Designing a minibinder for dihydroneopterin aldolase

How can a small helical protein grip a surface that mixes aromatic rings, acidic side chains and a loop containing prolines? Nonpolar groups favor burial, while charges and backbone groups need partners to replace the water they lose. That is the problem at this site on bacterial 7,8-dihydroneopterin aldolase. All structures and binding outcomes here are computed by a prediction model rather than measured.

Target: MTKIRINNAKFYSYHGVLDYEKEFGNEFEVDIEMECDLTGLSLSDDLHKTVNYLDVYNSVRTVFNENKYHLIETVNYLICKMILDKFPLVNSVEVRIRKPNAPLGIIDSVEIIHKSVRSV

Starting binder, 78 residues: SRRARRIVRKSRFALRLYQKLIAKGTYSPSDVEHILILVETAIIRLRLARIRERLRRQLEEAAERLAAIQEEQRRAAQ

Predicted complex (target, then binder):
């Protein structure tokens, strides 16, 4: 298995339960880690035999910003599901979503982590 | 530095949110409370970052002065 990561992707979106979050939005940071079966790639250097991380990023951005949700847990679940549905070479995906600007005092961020594994 | 960039980014977000709150004028007491926490936290972080940077420079200057004295002592012994 080969790991492919997109680290610290930044989004601005309107997810949250607080009224100001829903109206004014919030900054989010996203890590995506995929375990991929690239046995078909071998030494061919063929773009079509790997997971195209540009396509993954754009698809994640669409899911992340297309709708508003109260819970970032919901967003995380939908992203994991979409990645497994759309990228058949991905056997598992772990998505980390951070809110660096949560009103909890002096913290670095609140982080939600979800992992989905392809069913046999 | 990464820490400094993160502090600046959080401070800009808090300021923008505060400006939006002021422009709106009709926010619930809960929203005011949460946004004020973000603003107060940003102010505290900025003040601590300035103090840390000043102390770091003072310690570096002292270390350079000591190293210069030790180098002069080595040359005098040759």
């Amino acid at each position: 298995m080969t790991k492919i990561r997109i680290n610290n992707a930044k989004f601005y979106s309107y997810h949250g339960v607080l009224d100001y979050e829903k109206e004014f939005g919030n900054e989010f940071e996203v890590d995506i880690e995929m375990e991929c079966d690239l046995t078909g790639l071998s030494l061919s250097d063929d773009l079509h035999k790997t997971v195209n991380y540009l396509d993954v990023y754009n698809s994640v951005r669409t899911v992340f910003n297309e709708n508003k949700y109260h819970l970032i847990e919901t967003v995380n679940y939908l992203i994991c599901k979409m990645i497994l549905d759309k990228f058949p070479l991905v056997n598992s995906v772990e998505v980390r979503i951070r809110k660096p600007n949560a009103p909890l005092g002096i913290i670095d961020s609140v982080e939600i982590i979800h992992k989905s594994v392809r069913s046999v | 530095s990464r820490r400094a960039r993160r502090i600046v980014r959080k401070s800009r977000f808090a300021l923008r949110l505060y400006q939006k709150l002021i422009a709106k004028g009709t926010y619930s007491p809960s929203d005011v409370e949460h946004i004020l926490i973000l603003v107060e936290t940003a102010i505290i972080r900025l003040r601590l970052a300035r103090i840390r940077e000043r102390l770091r420079r003072q310690l570096e200057e002292a270390a350079e002065r000591l190293a210069a004295i030790q180098e002069e002592q080595r040359r005098a012994a040759q």

The starting binder is the first baseline, and the model cannot place it reliably on the target. Each mutant is made from the current baseline and compared with it. Residues belong to the binder unless marked as the target's.

1. Q: Is the mutant with Lys20 to Met and Arg45 to Lys predicted to enhance affinity, reduce it or be neutral? A: Reduce it, so the baseline stays. The swaps remove a charge from helix 1 and shorten a basic side chain in helix 2. Neither design docks convincingly, so contacts cannot explain the difference.

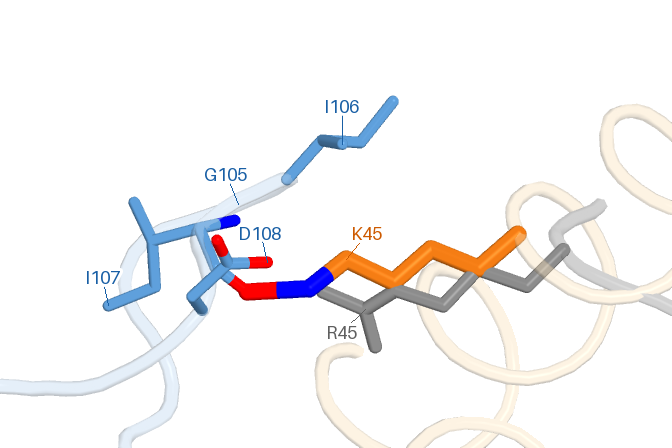
Arg45 to Lys is shown near target Gly105, Ile106, Ile107 and Asp108, with the old side chain gray, the new one orange and the target blue. Dashes in these pictures mark polar contacts in a single prediction; the text follows the consensus of the predictions, so the two can differ.

2. Q: With Glu33 to Lys and Leu48 to Arg, is the predicted binder better, worse or equivalent? A: Far better, and it becomes the baseline. A credible pose appears, although these helix 2 residues hardly take part: Lys33 has no lasting target contact, and Arg48 only grazes target Ile106. Added positive charge may suit the site's acidic residues, but neither swap can be credited alone.

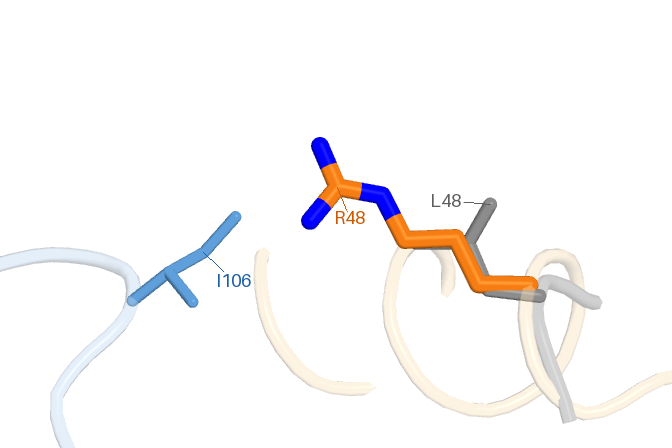
Leu48 to Arg is shown beside target Ile106.

3. Q: Are Ala4 to Glu and Glu61 to Ala positive, negative or null for predicted affinity? A: Positive, most likely, and both swaps are carried forward. Position 4 in helix 1 and position 61 in helix 3 make no persistent target contact before or after, so the interface offers no explanation.

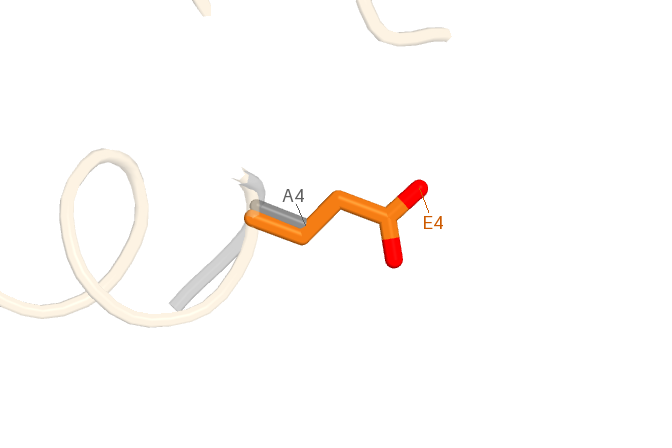
Ala4 to Glu is shown with no target residue close enough to draw.

4. Q: Should Ile37 to Leu with Leu38 to Pro enhance affinity, reduce it or be neutral? A: The prediction is a large reduction, and the baseline holds. In helix 2, Ile37 rests on target Pro103, and Leu38 on target Asn101 and Pro103. The mutant has no dependable pose. Proline lacks the backbone NH a helix needs, so it may distort this contact surface.

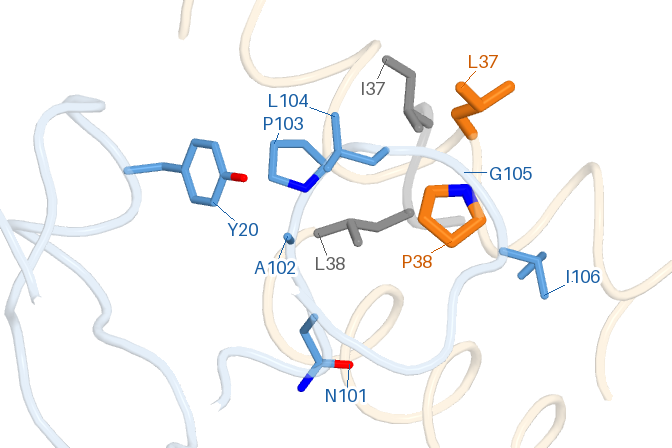
Leu38 to Pro and Ile37 to Leu are shown near target Tyr20 and Asn101 through Ile106.

5. Q: Do Leu38 to Glu and Ile44 to Val make a better, worse or equivalent binder? A: Far worse in the model, so neither is kept. The pose again becomes uncertain. Glutamate puts a charge where leucine meets target Asn101 and Pro103, while valine shortens the side chain that lies against target Ile106. Either could weaken the nonpolar fit along this loop.

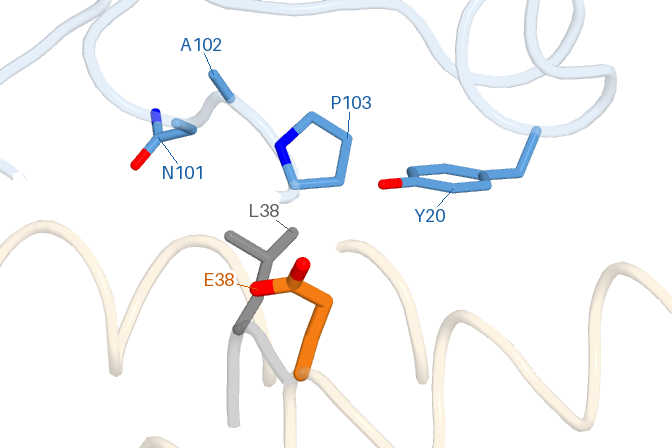
Leu38 to Glu is shown near target Tyr20, Asn101, Ala102 and Pro103.

6. Q: Do Phe13 to Thr and Leu21 to Phe rate as positive, negative or null? A: Negative for predicted affinity, and the baseline stays. Phe13 in helix 1 spreads across target Tyr12, Asn26, Glu27 and Asn101, whereas threonine just brushes the last two, probably because it is too small. Position 21 touches target Phe24 either way, and His34 loses target Tyr20.

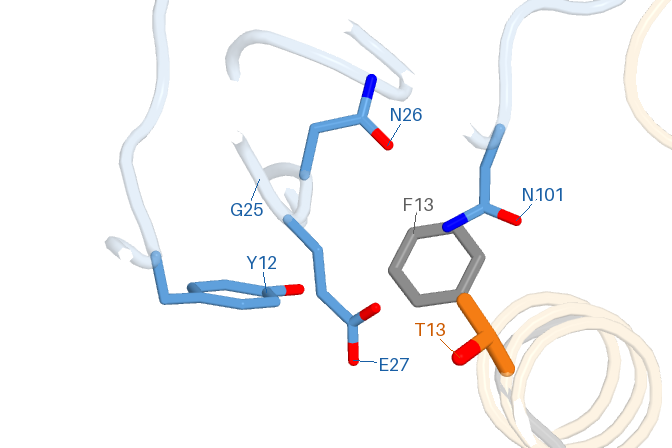
Phe13 to Thr is shown near target Tyr12, Asn26, Glu27 and Asn101.

7. Q: Is Lys20 to Met with Leu38 to Pro affinity-enhancing, affinity-reducing or neutral? A: Strongly affinity-reducing, by prediction, and the mutant is set aside. In the baseline, Lys20 lies against target Phe24 and Leu38 against the target loop. The mutant cannot be placed reliably. Both mutants carrying Pro38 lose their pose, which implicates the proline without isolating it.

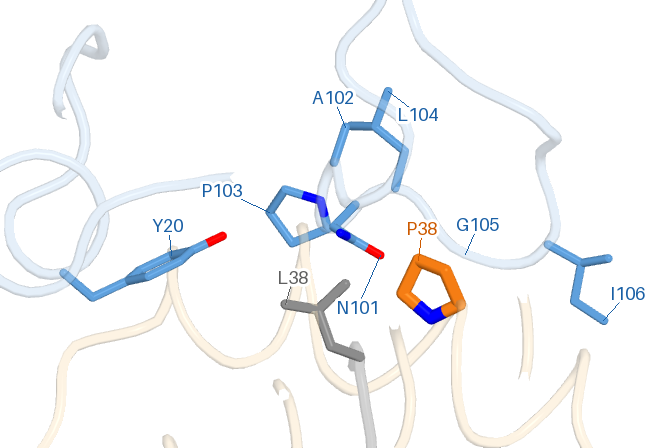
Leu38 to Pro, laid onto the earlier design's pose, is shown near target Tyr20 and Asn101 through Ile106.

8. Q: With Ser30 to Arg and Arg45 to Phe, is the expected binder better, worse or equivalent? A: Worse, leaving the baseline unchanged. Arg45 hydrogen-bonds to the backbone of target Ile107. Phenylalanine leans on target Ile106 instead and cannot supply that bond, a plausible cost. Position 30 gives up a faint touch on target Leu18, and Lys10 loses its bond to target Ile107 and its packing against target Pro100.

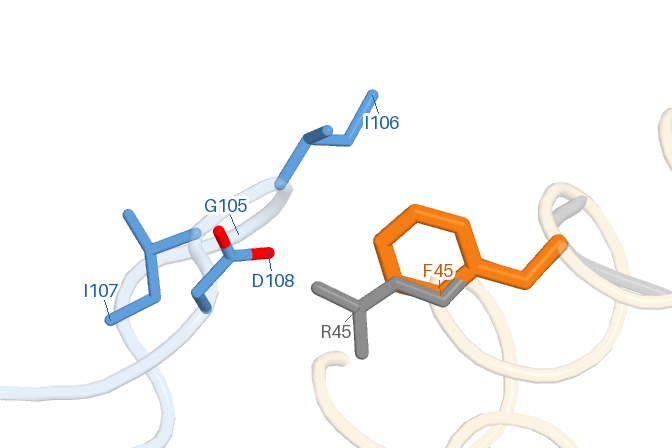
Arg45 to Phe is shown near target Gly105, Ile106, Ile107 and Asp108.

9. Q: Are Phe13 to Thr and Ile35 to Leu positive, negative or null for computed affinity? A: Negative, most likely, so both are dropped. Leu35 preserves isoleucine's contact with target Tyr20, but Thr13 reaches only target Asn101. As in mutant 6, the loss of the ring's broad coverage seems the likelier cause.

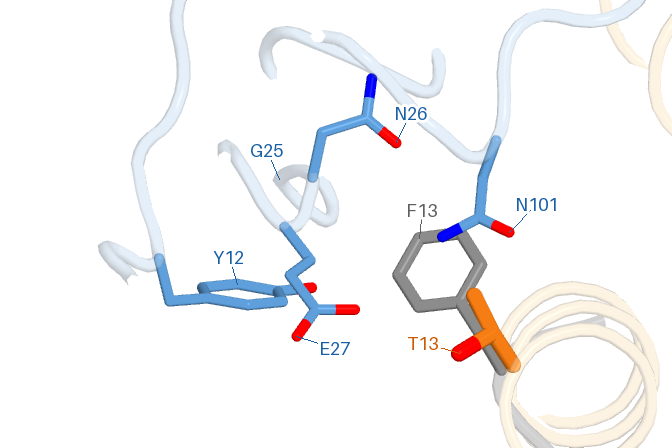
Phe13 to Thr is shown near target Tyr12, Asn26, Glu27 and Asn101.

10. Q: Do Lys10 to Gln and Ala61 to Glu enhance predicted affinity, reduce it or leave it alone? A: They reduce it, and the baseline stands. Lys10 in helix 1 hydrogen-bonds to the backbones of target Pro100, Ile107 and Asp108. Neutral glutamine misses target Ile107 and no longer nestles against target Pro100. New bonds from Arg6 to target Asp108 and from Lys20 to target Tyr12 apparently do not compensate. Glu61, off the interface, undoes a swap from mutant 3 and may also matter.

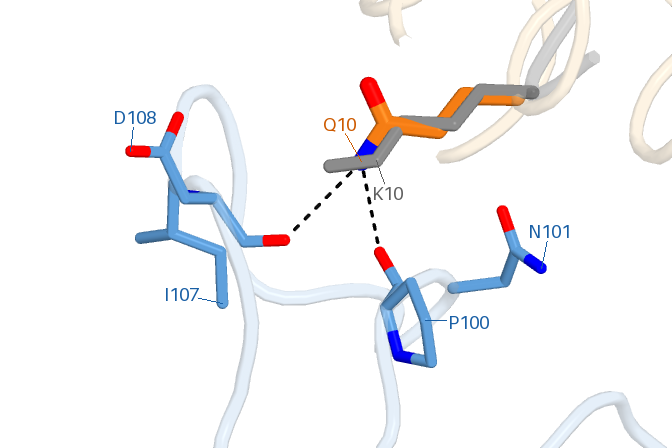
Lys10 to Gln is shown near target Pro100, Asn101, Ile107 and Asp108.

11. Q: Do Arg6 to Met and Phe13 to Gln give a better, worse or equivalent binder? A: A far worse one is predicted, and it is discarded. Methionine forfeits the salt bridge from Arg6 to target Glu29. Gln13 trades the ring's packing for a hydrogen bond to target Tyr12. Lys10 shifts its bonding from target Pro100 to Asn101, and Lys20 bonds to the backbone of target Phe24. Losing a charge pair and a ring together may explain the large drop.

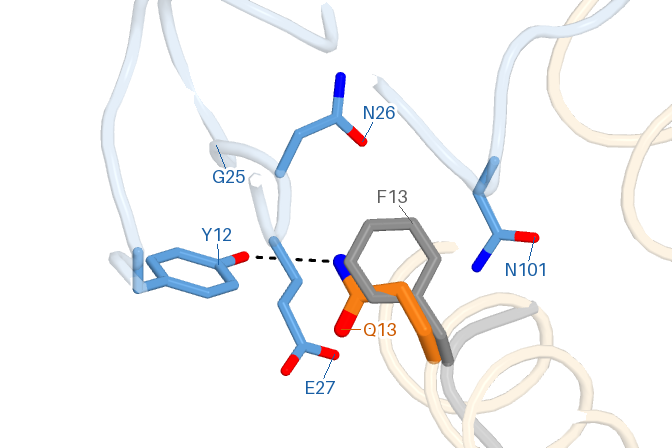
Phe13 to Gln is shown near target Tyr12, Asn26, Glu27 and Asn101.

12. Q: Do Arg9 to Glu and Ile37 to Phe rate as positive, negative or null? A: Negative for modelled affinity, so the baseline remains. Arg9 sits near the like charge of target Lys10 but pairs with target Glu27. Glutamate removes both interactions and only skims that lysine. Phe37 extends from target Pro103 to Leu104 and Gly105, and Arg6 pairs with target Asp108, yet Leu38 loses target Asn101 and binder Lys10 stops resting on target Pro100. The larger ring may nudge its neighbors out of place.

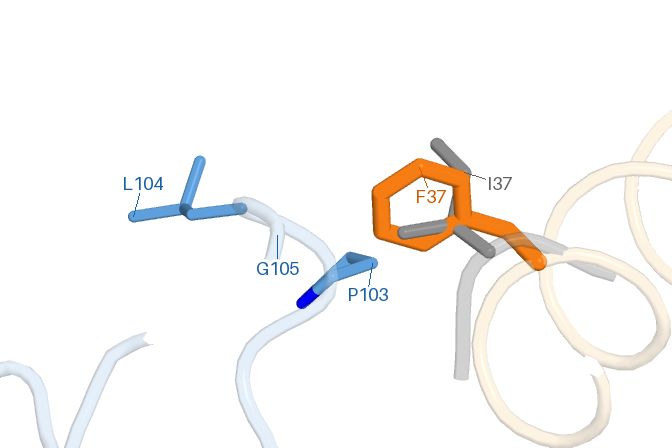
Ile37 to Phe is shown beside target Pro103, Leu104 and Gly105.

13. Q: Is Lys20 to Phe with Arg48 to His expected to enhance affinity, reduce it or be neutral? A: Reduce it greatly, and neither swap is kept. Phe20 touches target Glu23 as well as Phe24, and Phe13 also reaches target Phe24, but Lys24 stops lying against those residues. His48 loses arginine's light touch on target Ile106. The ring may crowd out Lys24, and the loss of positive charge may add to the cost.

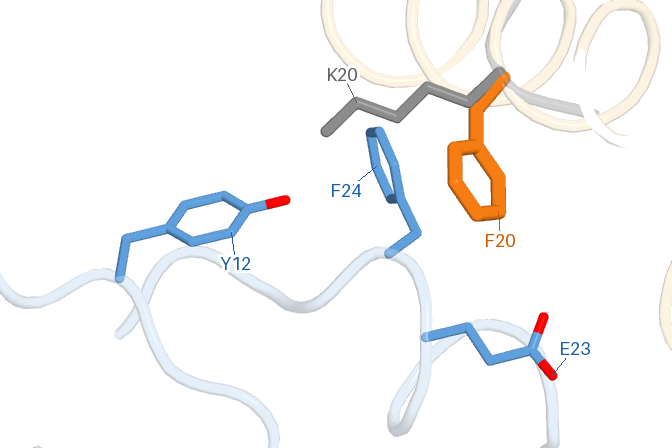
Lys20 to Phe is shown near target Tyr12, Glu23 and Phe24.

14. Q: With Arg52 to Ala and Glu53 to Pro, is the predicted binder better, worse or equivalent? A: Better, and it becomes the baseline. Neither position holds a target contact before or after. Position 52 lies in a loop and position 53 starts helix 3, where proline is often well tolerated. Arg6 and Lys10 gain salt bridges to target Asp108, perhaps through a small adjustment of the fold.

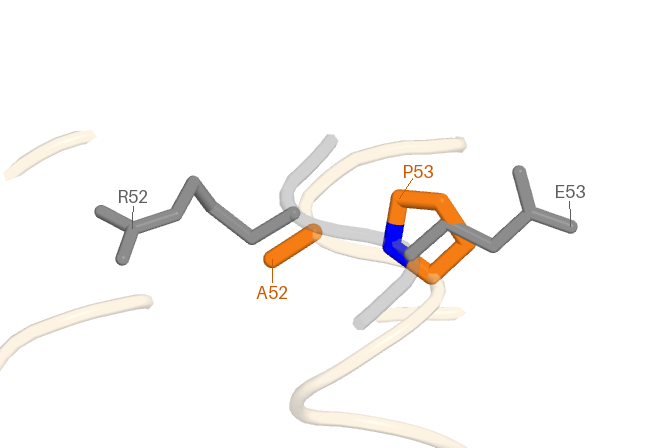
Arg52 to Ala and Glu53 to Pro are shown with no target residue close enough to draw.

15. Q: Are His34 to Thr and Ile35 to Asn positive, negative or null for predicted affinity? A: Strongly negative, most likely, so the baseline stays. Thr34 keeps histidine's contacts with target Tyr20 and Pro103 but misses target Leu18. Polar Asn35 leaves target Tyr20, as does Asp31, and Thr41 loses target Gly105. This part of helix 2 appears to need enough bulk and nonpolar surface to cover the tyrosine.

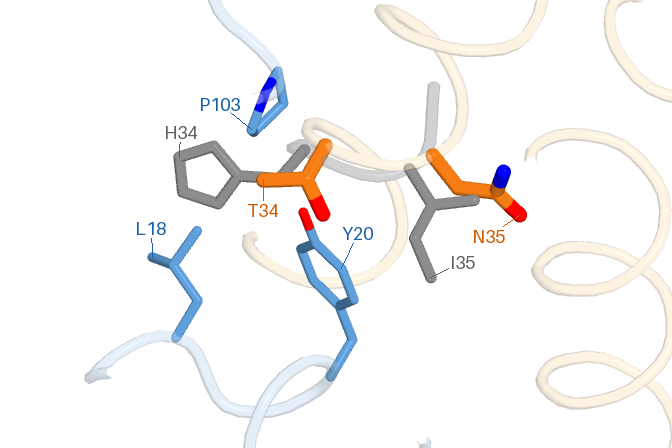
His34 to Thr and Ile35 to Asn are shown near target Leu18, Tyr20 and Pro103.

16. Q: Is Phe13 to Tyr with Ile35 to Leu affinity-enhancing, affinity-reducing or neutral? A: Affinity-reducing in the model, and it is not adopted. Tyr13 hydrogen-bonds to target Asn26 and the backbone of target Gly25, but stops covering target Tyr12 and Glu27, although Arg9 now lies against the latter. Leu35 and His34 both lose target Tyr20. The new polar bonds seem not to repay the lost packing.

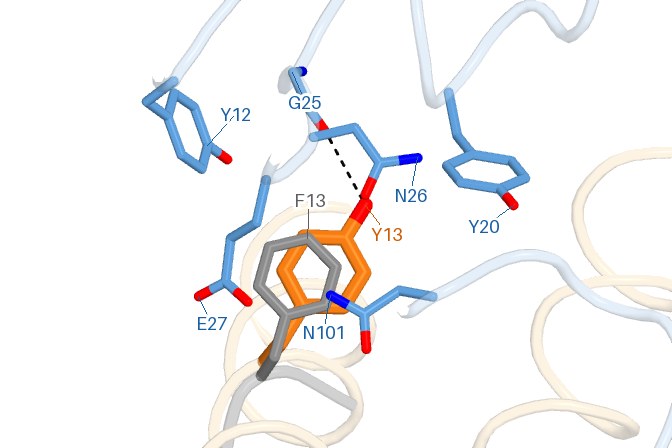
Phe13 to Tyr is shown near target Tyr12, Gly25, Asn26, Glu27 and Asn101.

17. Q: Do Arg9 to Tyr and Ile37 to Trp make a better, worse or equivalent binder? A: Worse, by prediction, so the baseline holds. Tyr9 replaces the salt bridge with hydrogen bonds to target Glu27 and Asn101. Trp37 meets target Leu104 instead of Pro103. Leu38 gains target Tyr20, but Lys10 loses its salt bridge to target Asp108 and Phe13 loses target Glu27. As in mutant 12, extra bulk may disturb the fit.

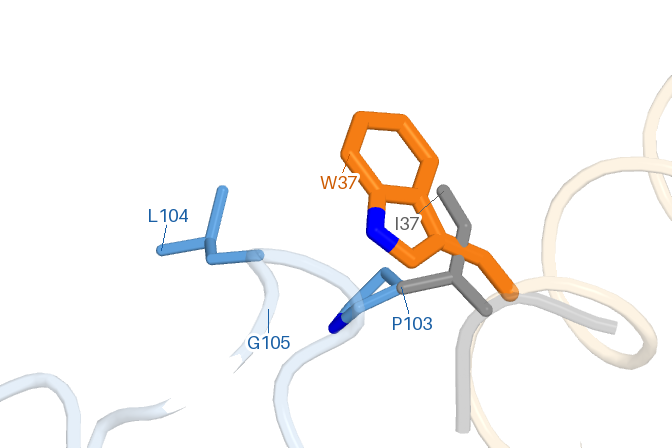
Ile37 to Trp is shown beside target Pro103, Leu104 and Gly105.

18. Q: Do Arg9 to Lys and Asp31 to Val rate as positive, negative or null? A: Strongly negative for predicted affinity, and both are dropped. Lys9 stays near target Lys10 without pairing with target Glu27. Val31 removes a like-charge encounter with target Asp19 but forfeits aspartate's hydrogen bond to the backbone of target Tyr20. Ser30 and Leu38 gain contacts, while Ile35 loses target Tyr20 and Arg6 loses target Asp108. The original polar pairings may be worth the repulsions that accompany them.

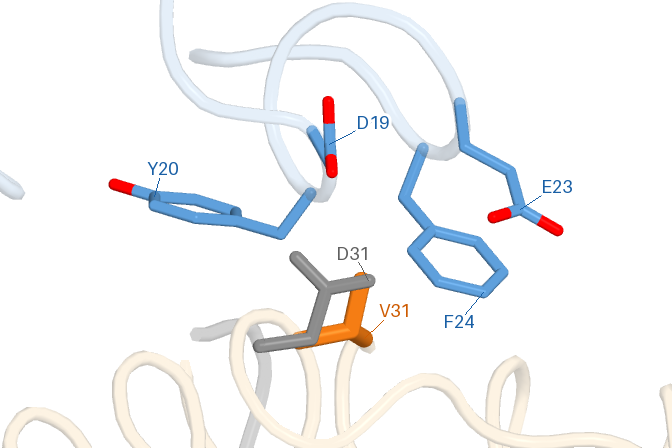
Asp31 to Val is shown near target Asp19, Tyr20, Glu23 and Phe24.

19. Q: Are Phe13 to Leu and Lys24 to Gln predicted to enhance affinity, reduce it or be neutral? A: Reduce it, so the baseline stays. Leu13 retains target Glu27 and Asn101 but misses target Tyr12 and Asn26. Gln24 still touches target Phe24 but loses the salt bridge to target Glu23, and Asp31 now sits near that like charge. Reduced coverage and poorer charge matching could both contribute.

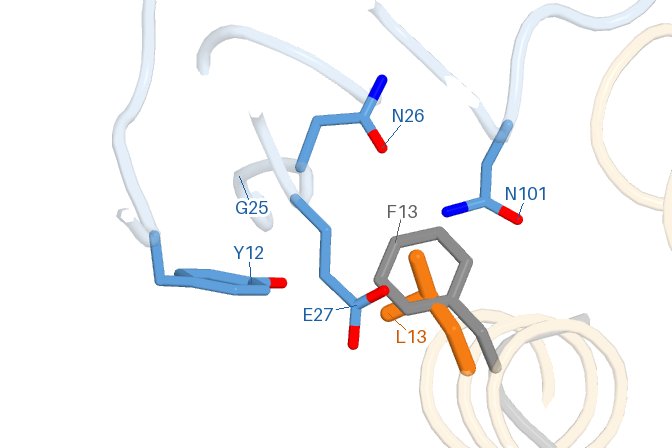
Phe13 to Leu is shown near target Tyr12, Asn26, Glu27 and Asn101.

The best design is mutant 14, which also carries the swaps from mutants 2 and 3. It has a confidently modelled interface and is predicted to bind far better than the start, although its swapped residues make little or no direct contact with the target.

Final binder: SRRERRIVRKSRFALRLYQKLIAKGTYSPSDVKHILILVETAIIRLRRARIAPRLRRQLEAAAERLAAIQEEQRRAAQ

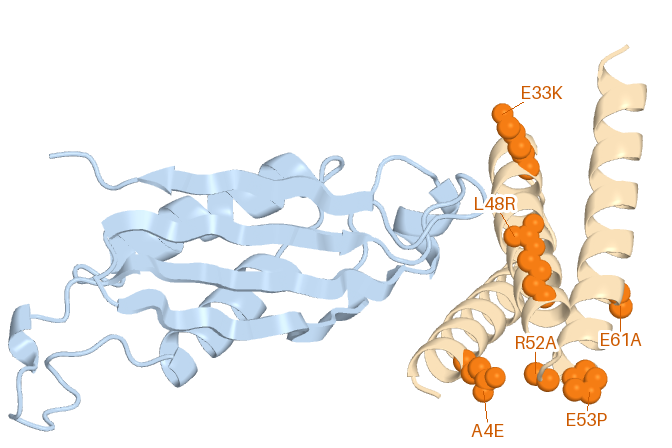
The final complex is shown with the target pale blue, the binder pale orange and side chains that differ from the start as orange spheres.

What does this target want from a binder? Because the swaps come in pairs, preferences at single positions are inferences. On helix 1, the predictions favor long basic side chains: Arg6 for target Glu29 and Asp108, Arg9 for target Glu27, Lys10 for the target loop's backbone and Asp108, and Lys24 for target Glu23. They also favor phenylalanine at position 13, spread over target Tyr12, Asn26, Glu27 and Asn101, with Leu17 and Lys20 against target Phe24.

On helix 2, the predictions favor Asp31, His34 and Ile35 around target Tyr20, and aliphatic Ile37 and Leu38 against target Pro103. Thr41 and Ile44 cover target Ile106, and Arg45 donates a hydrogen bond to the backbone of target Ile107.

The predictions argue against proline or charge at position 38, large rings at 20 and 37, smaller or more polar residues at 13, 34 and 35, and giving up an established salt bridge or backbone hydrogen bond for extra packing.